The binder, a nanobody, covers a strongly acidic stretch of the target's surface. At its center is the loop from Gln52 to Asp62, which includes Glu55, Glu56, Asp59 and Asp62. Beside it lies a less polar patch formed by His23, Leu63 and Pro65. The target is the DWNN domain-containing protein of the fish *Gouania willdenowi*; DWNN domains have a ubiquitin-like fold. All the structures and binding outcomes here were computed, not measured.

Target sequence: MAHIHYKFSSKLSYATVVFDSPHITLSDLKNQIMGREKLRAADCDLQITSAQTKEEYTDDNDLIPKGSSVIVRRIPIIGGRSKSSKTHKV
Starting nanobody: QVQLVESGGGLVQPGGSLRLSCVASGFTVSSFTMNWFRQAPGKEREFVAGVISIGGTTYYADSVKGRFTVSRDDAKNTVYLQMNSLKPEDTGVYYCKRMKKPGYPALWGQGTQVTVSS

Numbering runs sequentially along each chain as shown, not by an antibody scheme.

In the starting model, the third binding loop (CDR3) brought three lysines to the acidic stretch. Lys97 formed salt bridges with the target's Asp59 and Asp62, Lys100 formed one with Glu56, and Lys101 lay against Glu55. Between them, Met99 packed on Glu55 and Tyr57. Thr33, in the first loop (CDR1), hydrogen-bonded to Glu55 through both side chain and backbone. In the second loop (CDR2), Ile54 touched the target's Thr53, and Tyr59 covered Leu63 and Pro65. Framework residues Phe37, Glu44, Arg45 and Phe47 added contacts to Asn61, Asp62 and Leu63.

### Mutant 1: Lys97 and Lys101

Two substitutions were made in CDR3: phenylalanine in place of Lys97 and glutamine in place of Lys101. The mutant ranked far lower than the parent, and the starting design was kept. Lys97 had bridged the target's Asp59 and Asp62, while Lys101 had packed on Glu55; the model no longer placed either new residue reliably. Both substitutions removed a positive charge facing acidic residues, which probably weakened the predicted attraction.

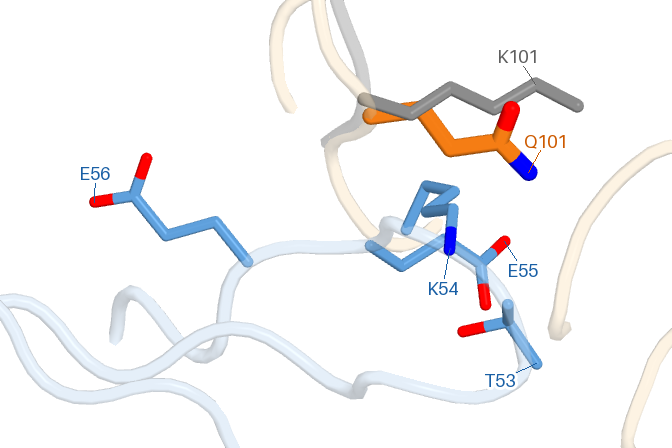
Glutamine (orange) in place of the binder's Lys101 (gray), laid onto the earlier pose near the target's Thr53, Lys54, Glu55 and Glu56 (blue). Here and below, any dashes link polar atoms that lie close in one sampled model; some don't hold up in repeat predictions, and the text doesn't count them.

### Mutant 2: Ser53 and Met99

Aspartate took the place of Ser53 in CDR2, and leucine that of Met99 in CDR3. This pair was predicted to weaken binding severely, so the parent was unchanged. Leu99 still packed on the target's Glu55 and Tyr57, and neighboring Ile54 gained a contact with Gln52. Ser53 had only grazed Thr53 and Glu55, whereas Asp53 set a negative charge close to Glu55. That repulsion is the likelier cause, although the pair was not separated.

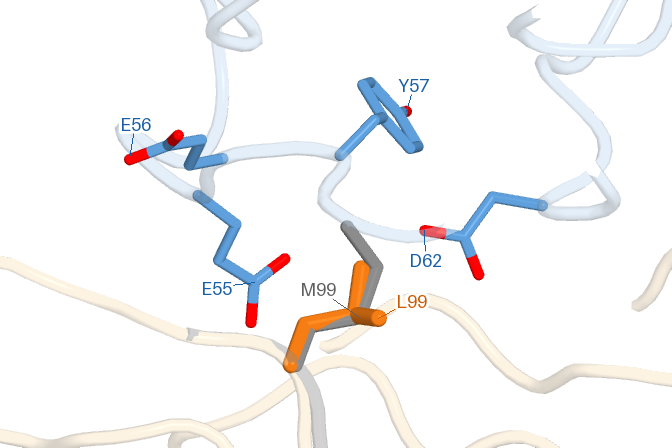
Leucine in place of the binder's Met99, with the target's Glu55, Glu56, Tyr57 and Asp62.

### Mutant 3: Thr33 and Tyr59

Leucine was introduced twice, in place of Thr33 in CDR1 and of Tyr59 in CDR2. The result ranked far below the parent, which was retained. Thr33 had hydrogen-bonded to the target's Glu55, and Tyr59 had packed on Leu63 and Pro65; neither leucine had a dependable position in the model. Leucine's side chain cannot form hydrogen bonds, so the loss at position 33 may have mattered, but the pair leaves this open.

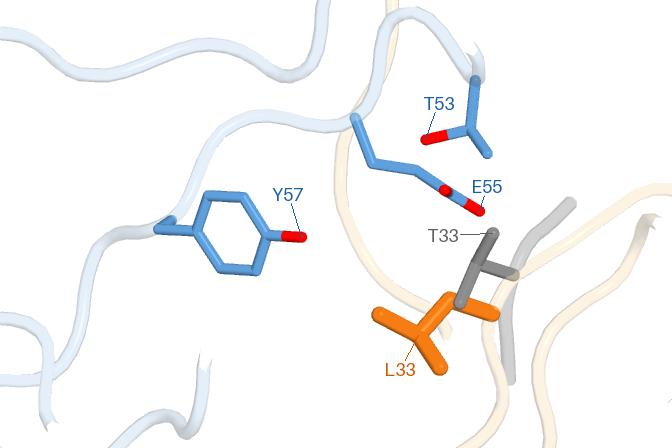
Leucine in place of the binder's Thr33, near the target's Thr53, Glu55 and Tyr57.

### Mutant 4: Phe32 and Lys101

Histidine replaced both Phe32 in CDR1 and Lys101 in CDR3. Predicted binding was again much weaker, and neither substitution was carried forward. Phe32 had made only slight contact with the target's Glu55, while Lys101 had packed against it. The model could not settle either histidine. Histidine is mostly uncharged at neutral pH, so a weaker positive charge beside Glu55 may have contributed.

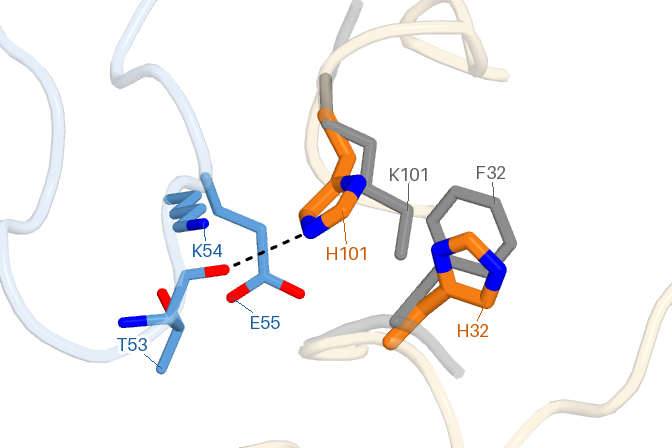
Histidines in place of the binder's Lys101 and Phe32, near the target's Thr53, Lys54 and Glu55.

### Mutant 5: Pro102 and Ala106

Both substitutions fell in CDR3: tryptophan in place of Pro102 and valine in place of Ala106. The mutant was predicted to strengthen binding and became the new parent, carrying Trp102 and Val106 forward. The contacts do not explain the gain. Pro102 had just reached the target's Lys54, but Trp102 held no lasting contact, and Val106 brushed Thr58 much as Ala106 had. Credit cannot be divided between the two.

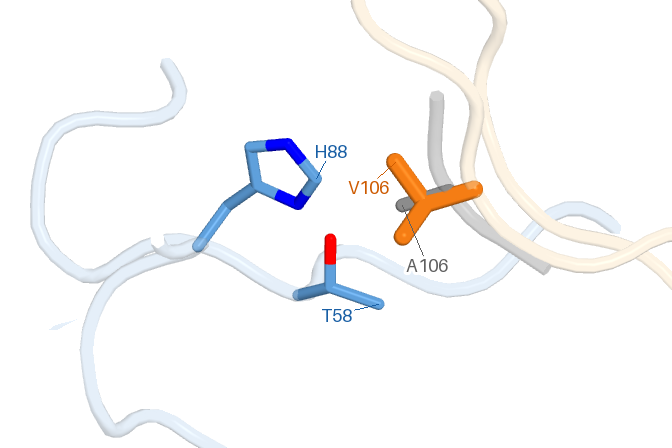
Valine in place of the binder's Ala106, near the target's Thr58 and His88.

### Mutant 6: Met99 and Lys100

Valine in place of Met99 was combined with arginine in place of Lys100, its neighbor in CDR3. The pair ranked far lower than the parent, which stood. Lys100 had bridged the target's Glu56, paired with it backbone to backbone, and packed on Thr58; Met99 had covered Glu55 and Tyr57. Neither replacement could be placed with confidence. Arginine keeps the positive charge, so lost charge cannot be the reason; valine's smaller side chain may have filled less of the space beside Tyr57.

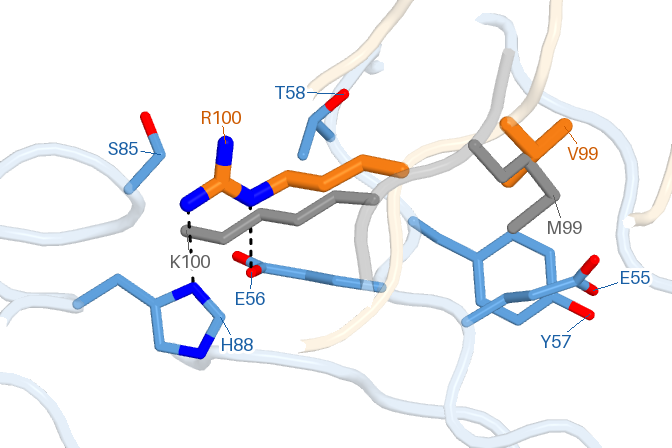
Arginine in place of the binder's Lys100 and valine in place of Met99, with the target's Glu55, Glu56, Tyr57, Thr58, Ser85 and His88.

### Mutant 7: Thr33 and Val106

Arginine was placed at Thr33 in CDR1, and threonine at the recently introduced Val106 in CDR3. Binding was predicted to weaken greatly, and the parent kept both original residues. Neither new side chain settled in the model. Arginine's charge is opposite to that of the target's Glu55, yet this did not rescue the mutant. Its much greater bulk may have been unsuitable where Thr33 had hydrogen-bonded, though Val106, which had grazed Thr58, changed as well.

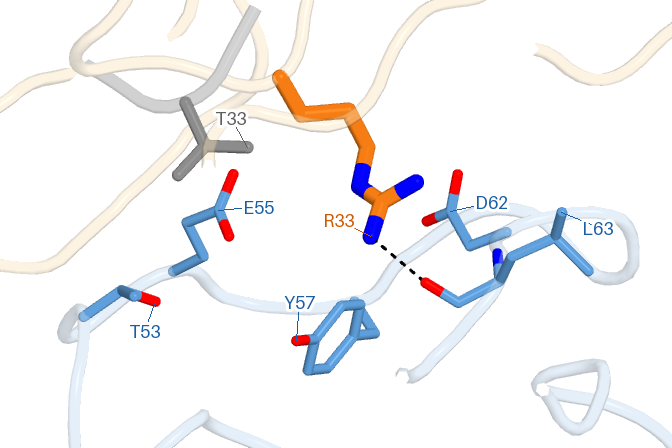
Arginine in place of the binder's Thr33, near the target's Thr53, Glu55, Tyr57, Asp62 and Leu63.

### Mutant 8: Lys97 and Lys100

In CDR3, histidine replaced Lys97 and asparagine replaced Lys100. The mutant ranked far below the parent and was not adopted. Here the modelled binder moved to a different pose. His97 packed on the target's Asp20, while Asn100 hydrogen-bonded through its side chain to the backbone of Val18 and through its own backbone to Gln32. The salt bridges to Asp59, Asp62 and Glu56 were gone. Weakening or removing two positive charges probably loosened the hold on the acidic loop.

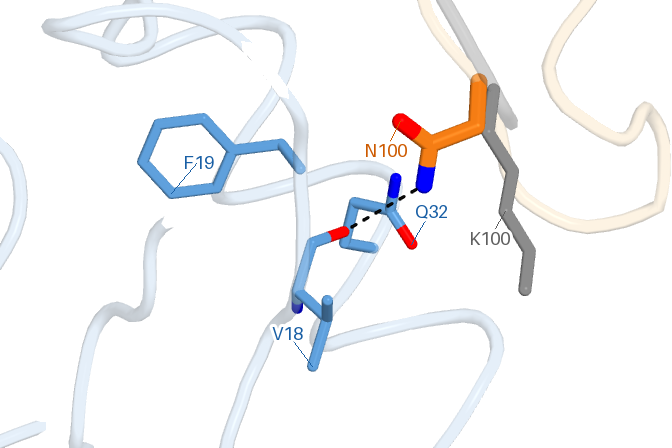
Asparagine in place of the binder's Lys100, with the old binder laid onto the new pose near the target's Val18, Phe19 and Gln32.

### Mutant 9: Thr33 and Ser53

Glutamate in place of Thr33 accompanied glycine in place of Ser53. This combination was predicted to bind far more weakly, leaving the parent as it was. Thr33 had hydrogen-bonded to the target's Glu55, and Ser53 had lightly touched Thr53 and Glu55; both new residues lacked a trustworthy placement. A glutamate facing Glu55 would bring like charges together, a plausible reason for the drop, though glycine's share is unknown.

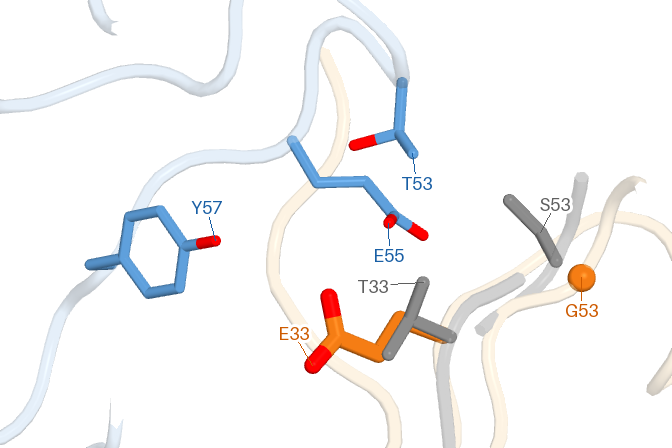
Glutamate in place of the binder's Thr33 and glycine in place of Ser53, laid onto the earlier pose near the target's Thr53, Glu55 and Tyr57.

### Mutant 10: Thr33 and Met99

Proline stood in for Thr33 and valine for Met99. The pair ranked far lower, and the parent remained. As before, the model offered no reliable position for either residue, so the hydrogen bonds to the target's Glu55 and the packing on Glu55 and Tyr57 could not be counted on. Proline's side chain has no hydrogen-bonding group, which may explain part of the loss. Valine at position 99 had now appeared in two poor pairs, never alone.

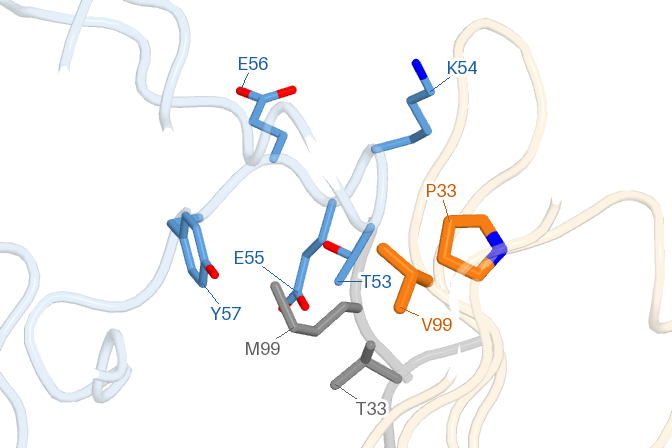
Valine in place of the binder's Met99 and proline in place of Thr33, near the target's Thr53, Lys54, Glu55, Glu56 and Tyr57.

### Mutant 11: Thr33 and Ile52

Aspartate in place of Thr33 was tested with leucine in place of Ile52 in CDR2. Predicted binding fell sharply, and neither substitution was kept. Ile52 had made only marginal contact with the target's Thr53 and Pro65, and leucine resembles it in size and polarity. Aspartate puts a negative charge near Glu55, so it is the likelier source of trouble. With no confident placement for either, that remains an inference.

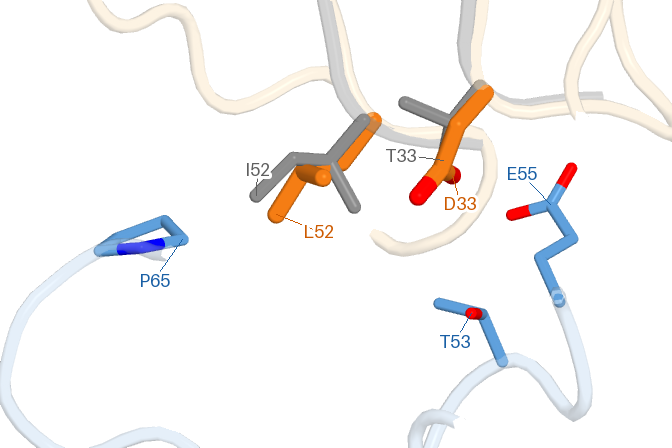
Aspartate in place of the binder's Thr33 and leucine in place of Ile52, near the target's Thr53, Glu55 and Pro65.

### Mutant 12: Ile52 and Met99

Tyrosine replaced Ile52, and lysine replaced Met99. The mutant ranked far below the parent, which was left untouched. Met99 had packed on the target's Glu55 and Tyr57, but Lys99 found no secure place, nor did Tyr52. A charged side chain may be a poor substitute for nonpolar methionine against Tyr57, even with acidic residues close by. The bulkier Tyr52 could also have contributed.

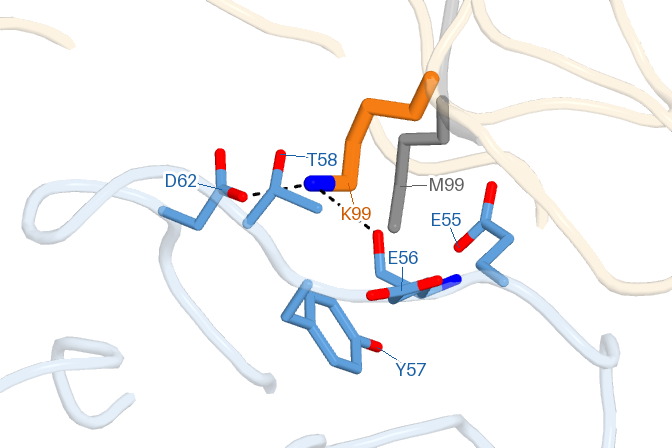
Lysine in place of the binder's Met99, with the target's Glu55, Glu56, Tyr57, Thr58 and Asp62.

### Mutant 13: Ile54 and Tyr59

Two CDR2 substitutions were paired: leucine in place of Ile54 and phenylalanine in place of Tyr59. The mutant ranked level with the parent and was not carried forward. Leu54 kept the contact with the target's Thr53 and added Gln52, while Phe59 covered Leu63 and Pro65 as Tyr59 had. Since phenylalanine lacks tyrosine's hydroxyl, that group seems to matter little here.

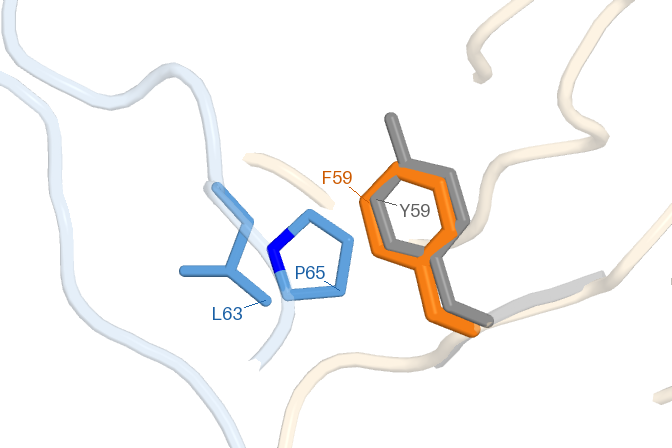
Phenylalanine in place of the binder's Tyr59, near the target's Leu63 and Pro65.

### Mutant 14: Ser53 and Tyr59

Methionine in place of Ser53 was joined by leucine in place of Tyr59. Together they were predicted to strengthen binding, and both entered the new parent. Met53 packed on the target's Thr53, where Ser53 had barely reached. Leu59 kept Leu63 and Pro65 and added His23. More nonpolar contact probably helped, though the shares are unknown. Leu59 had earlier failed beside Leu33, so this result makes it a less likely culprit there.

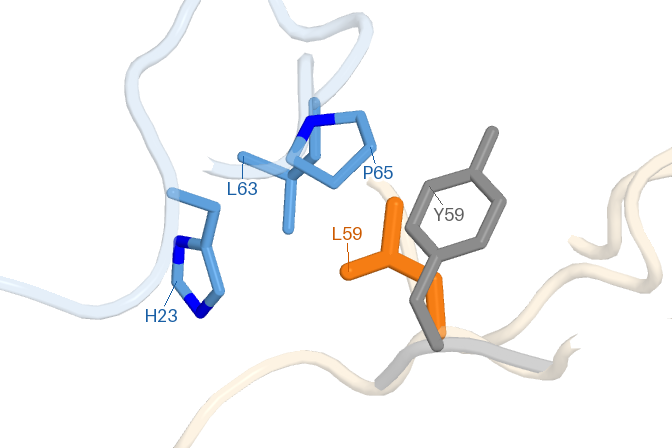
Leucine in place of the binder's Tyr59, near the target's His23, Leu63 and Pro65.

### Mutant 15: Phe32 and Thr33

In CDR1, tyrosine replaced Phe32 and serine replaced Thr33. No real change in predicted binding followed, and the parent kept its original pair. Tyr32 grazed the target's Glu55 as Phe32 had, and Ser33 retained both the side-chain and backbone hydrogen bonds to it. Serine shares threonine's hydroxyl and small size, which probably accounts for the tolerance.

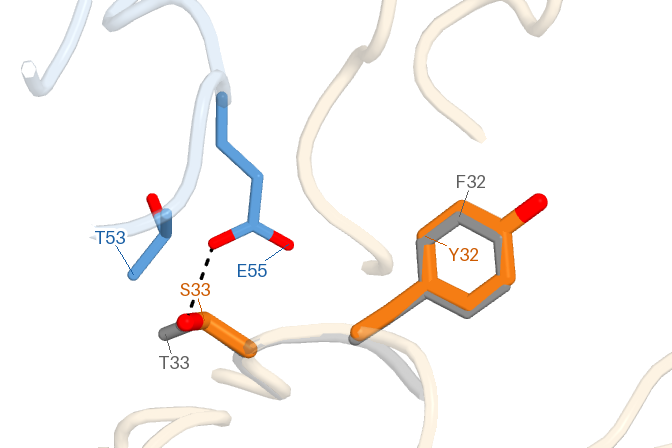
Serine in place of the binder's Thr33 and tyrosine in place of Phe32, near the target's Thr53 and Glu55.

### Mutant 16: Leu59 and Lys97

Phenylalanine took the place of the newer Leu59, and serine that of Lys97. The mutant ranked far lower than the parent and was set aside. Leu59 had packed on the target's His23, Leu63 and Pro65, and Lys97 had bridged Asp59 and Asp62; neither replacement was placed reliably. Phe59 had been tolerated in an earlier parent, so the loss of positive charge at position 97 is the stronger suspect, though not an isolated one.

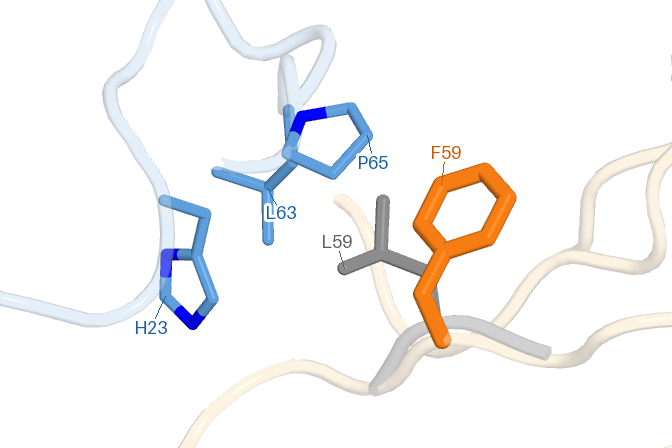
Phenylalanine in place of the binder's Leu59, laid onto the earlier pose near the target's His23, Leu63 and Pro65.

### The final design

The best design was the parent from mutant 14. It differs from the start by Met53, Leu59, Trp102 and Val106, and ranked higher than the start in a confidently modelled complex.

Final nanobody: QVQLVESGGGLVQPGGSLRLSCVASGFTVSSFTMNWFRQAPGKEREFVAGVIMIGGTTLYADSVKGRFTVSRDDAKNTVYLQMNSLKPEDTGVYYCKRMKKWGYPVLWGQGTQVTVSS

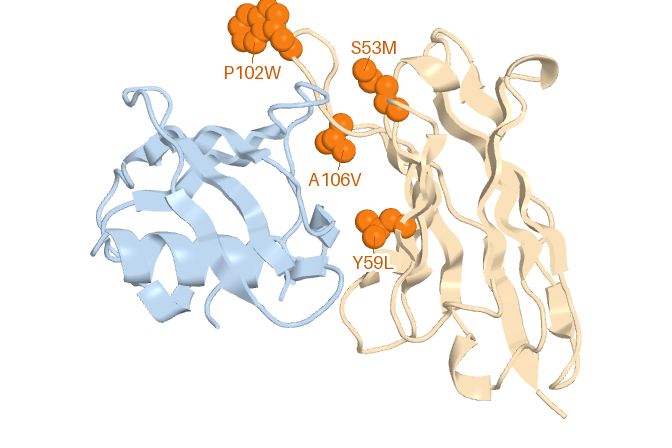
The whole final complex, with the target in pale blue, the binder in pale orange and the side chains that differ from the start as orange spheres.

### What this target wants from a binder

The predictions favor a positively charged CDR3 against the target's acidic loop. Lysine is the choice at positions 97, 100 and 101: every replacement tried there fell far behind, though always alongside a second substitution. At position 100 even arginine did not serve, so positive charge alone may not be enough.

Position 33 favors a small side chain with a hydroxyl. Serine matched threonine, whereas leucine, arginine, glutamate, proline and aspartate all appeared in much weaker mutants. Acidic residues are best avoided there and at position 53, both close to the target's Glu55.

Position 99 favors methionine. Leucine kept its contacts, but in a poor pair that also contained Asp53, so it is not ruled out; valine and lysine have less support. Nonpolar side chains suit the CDR2 edge: methionine at 53, isoleucine or leucine at 54, and leucine at 59 over the target's His23, Leu63 and Pro65. Trp102 and Val106 are worth keeping together, as their predicted benefit is neither explained by contacts nor assigned to one of them.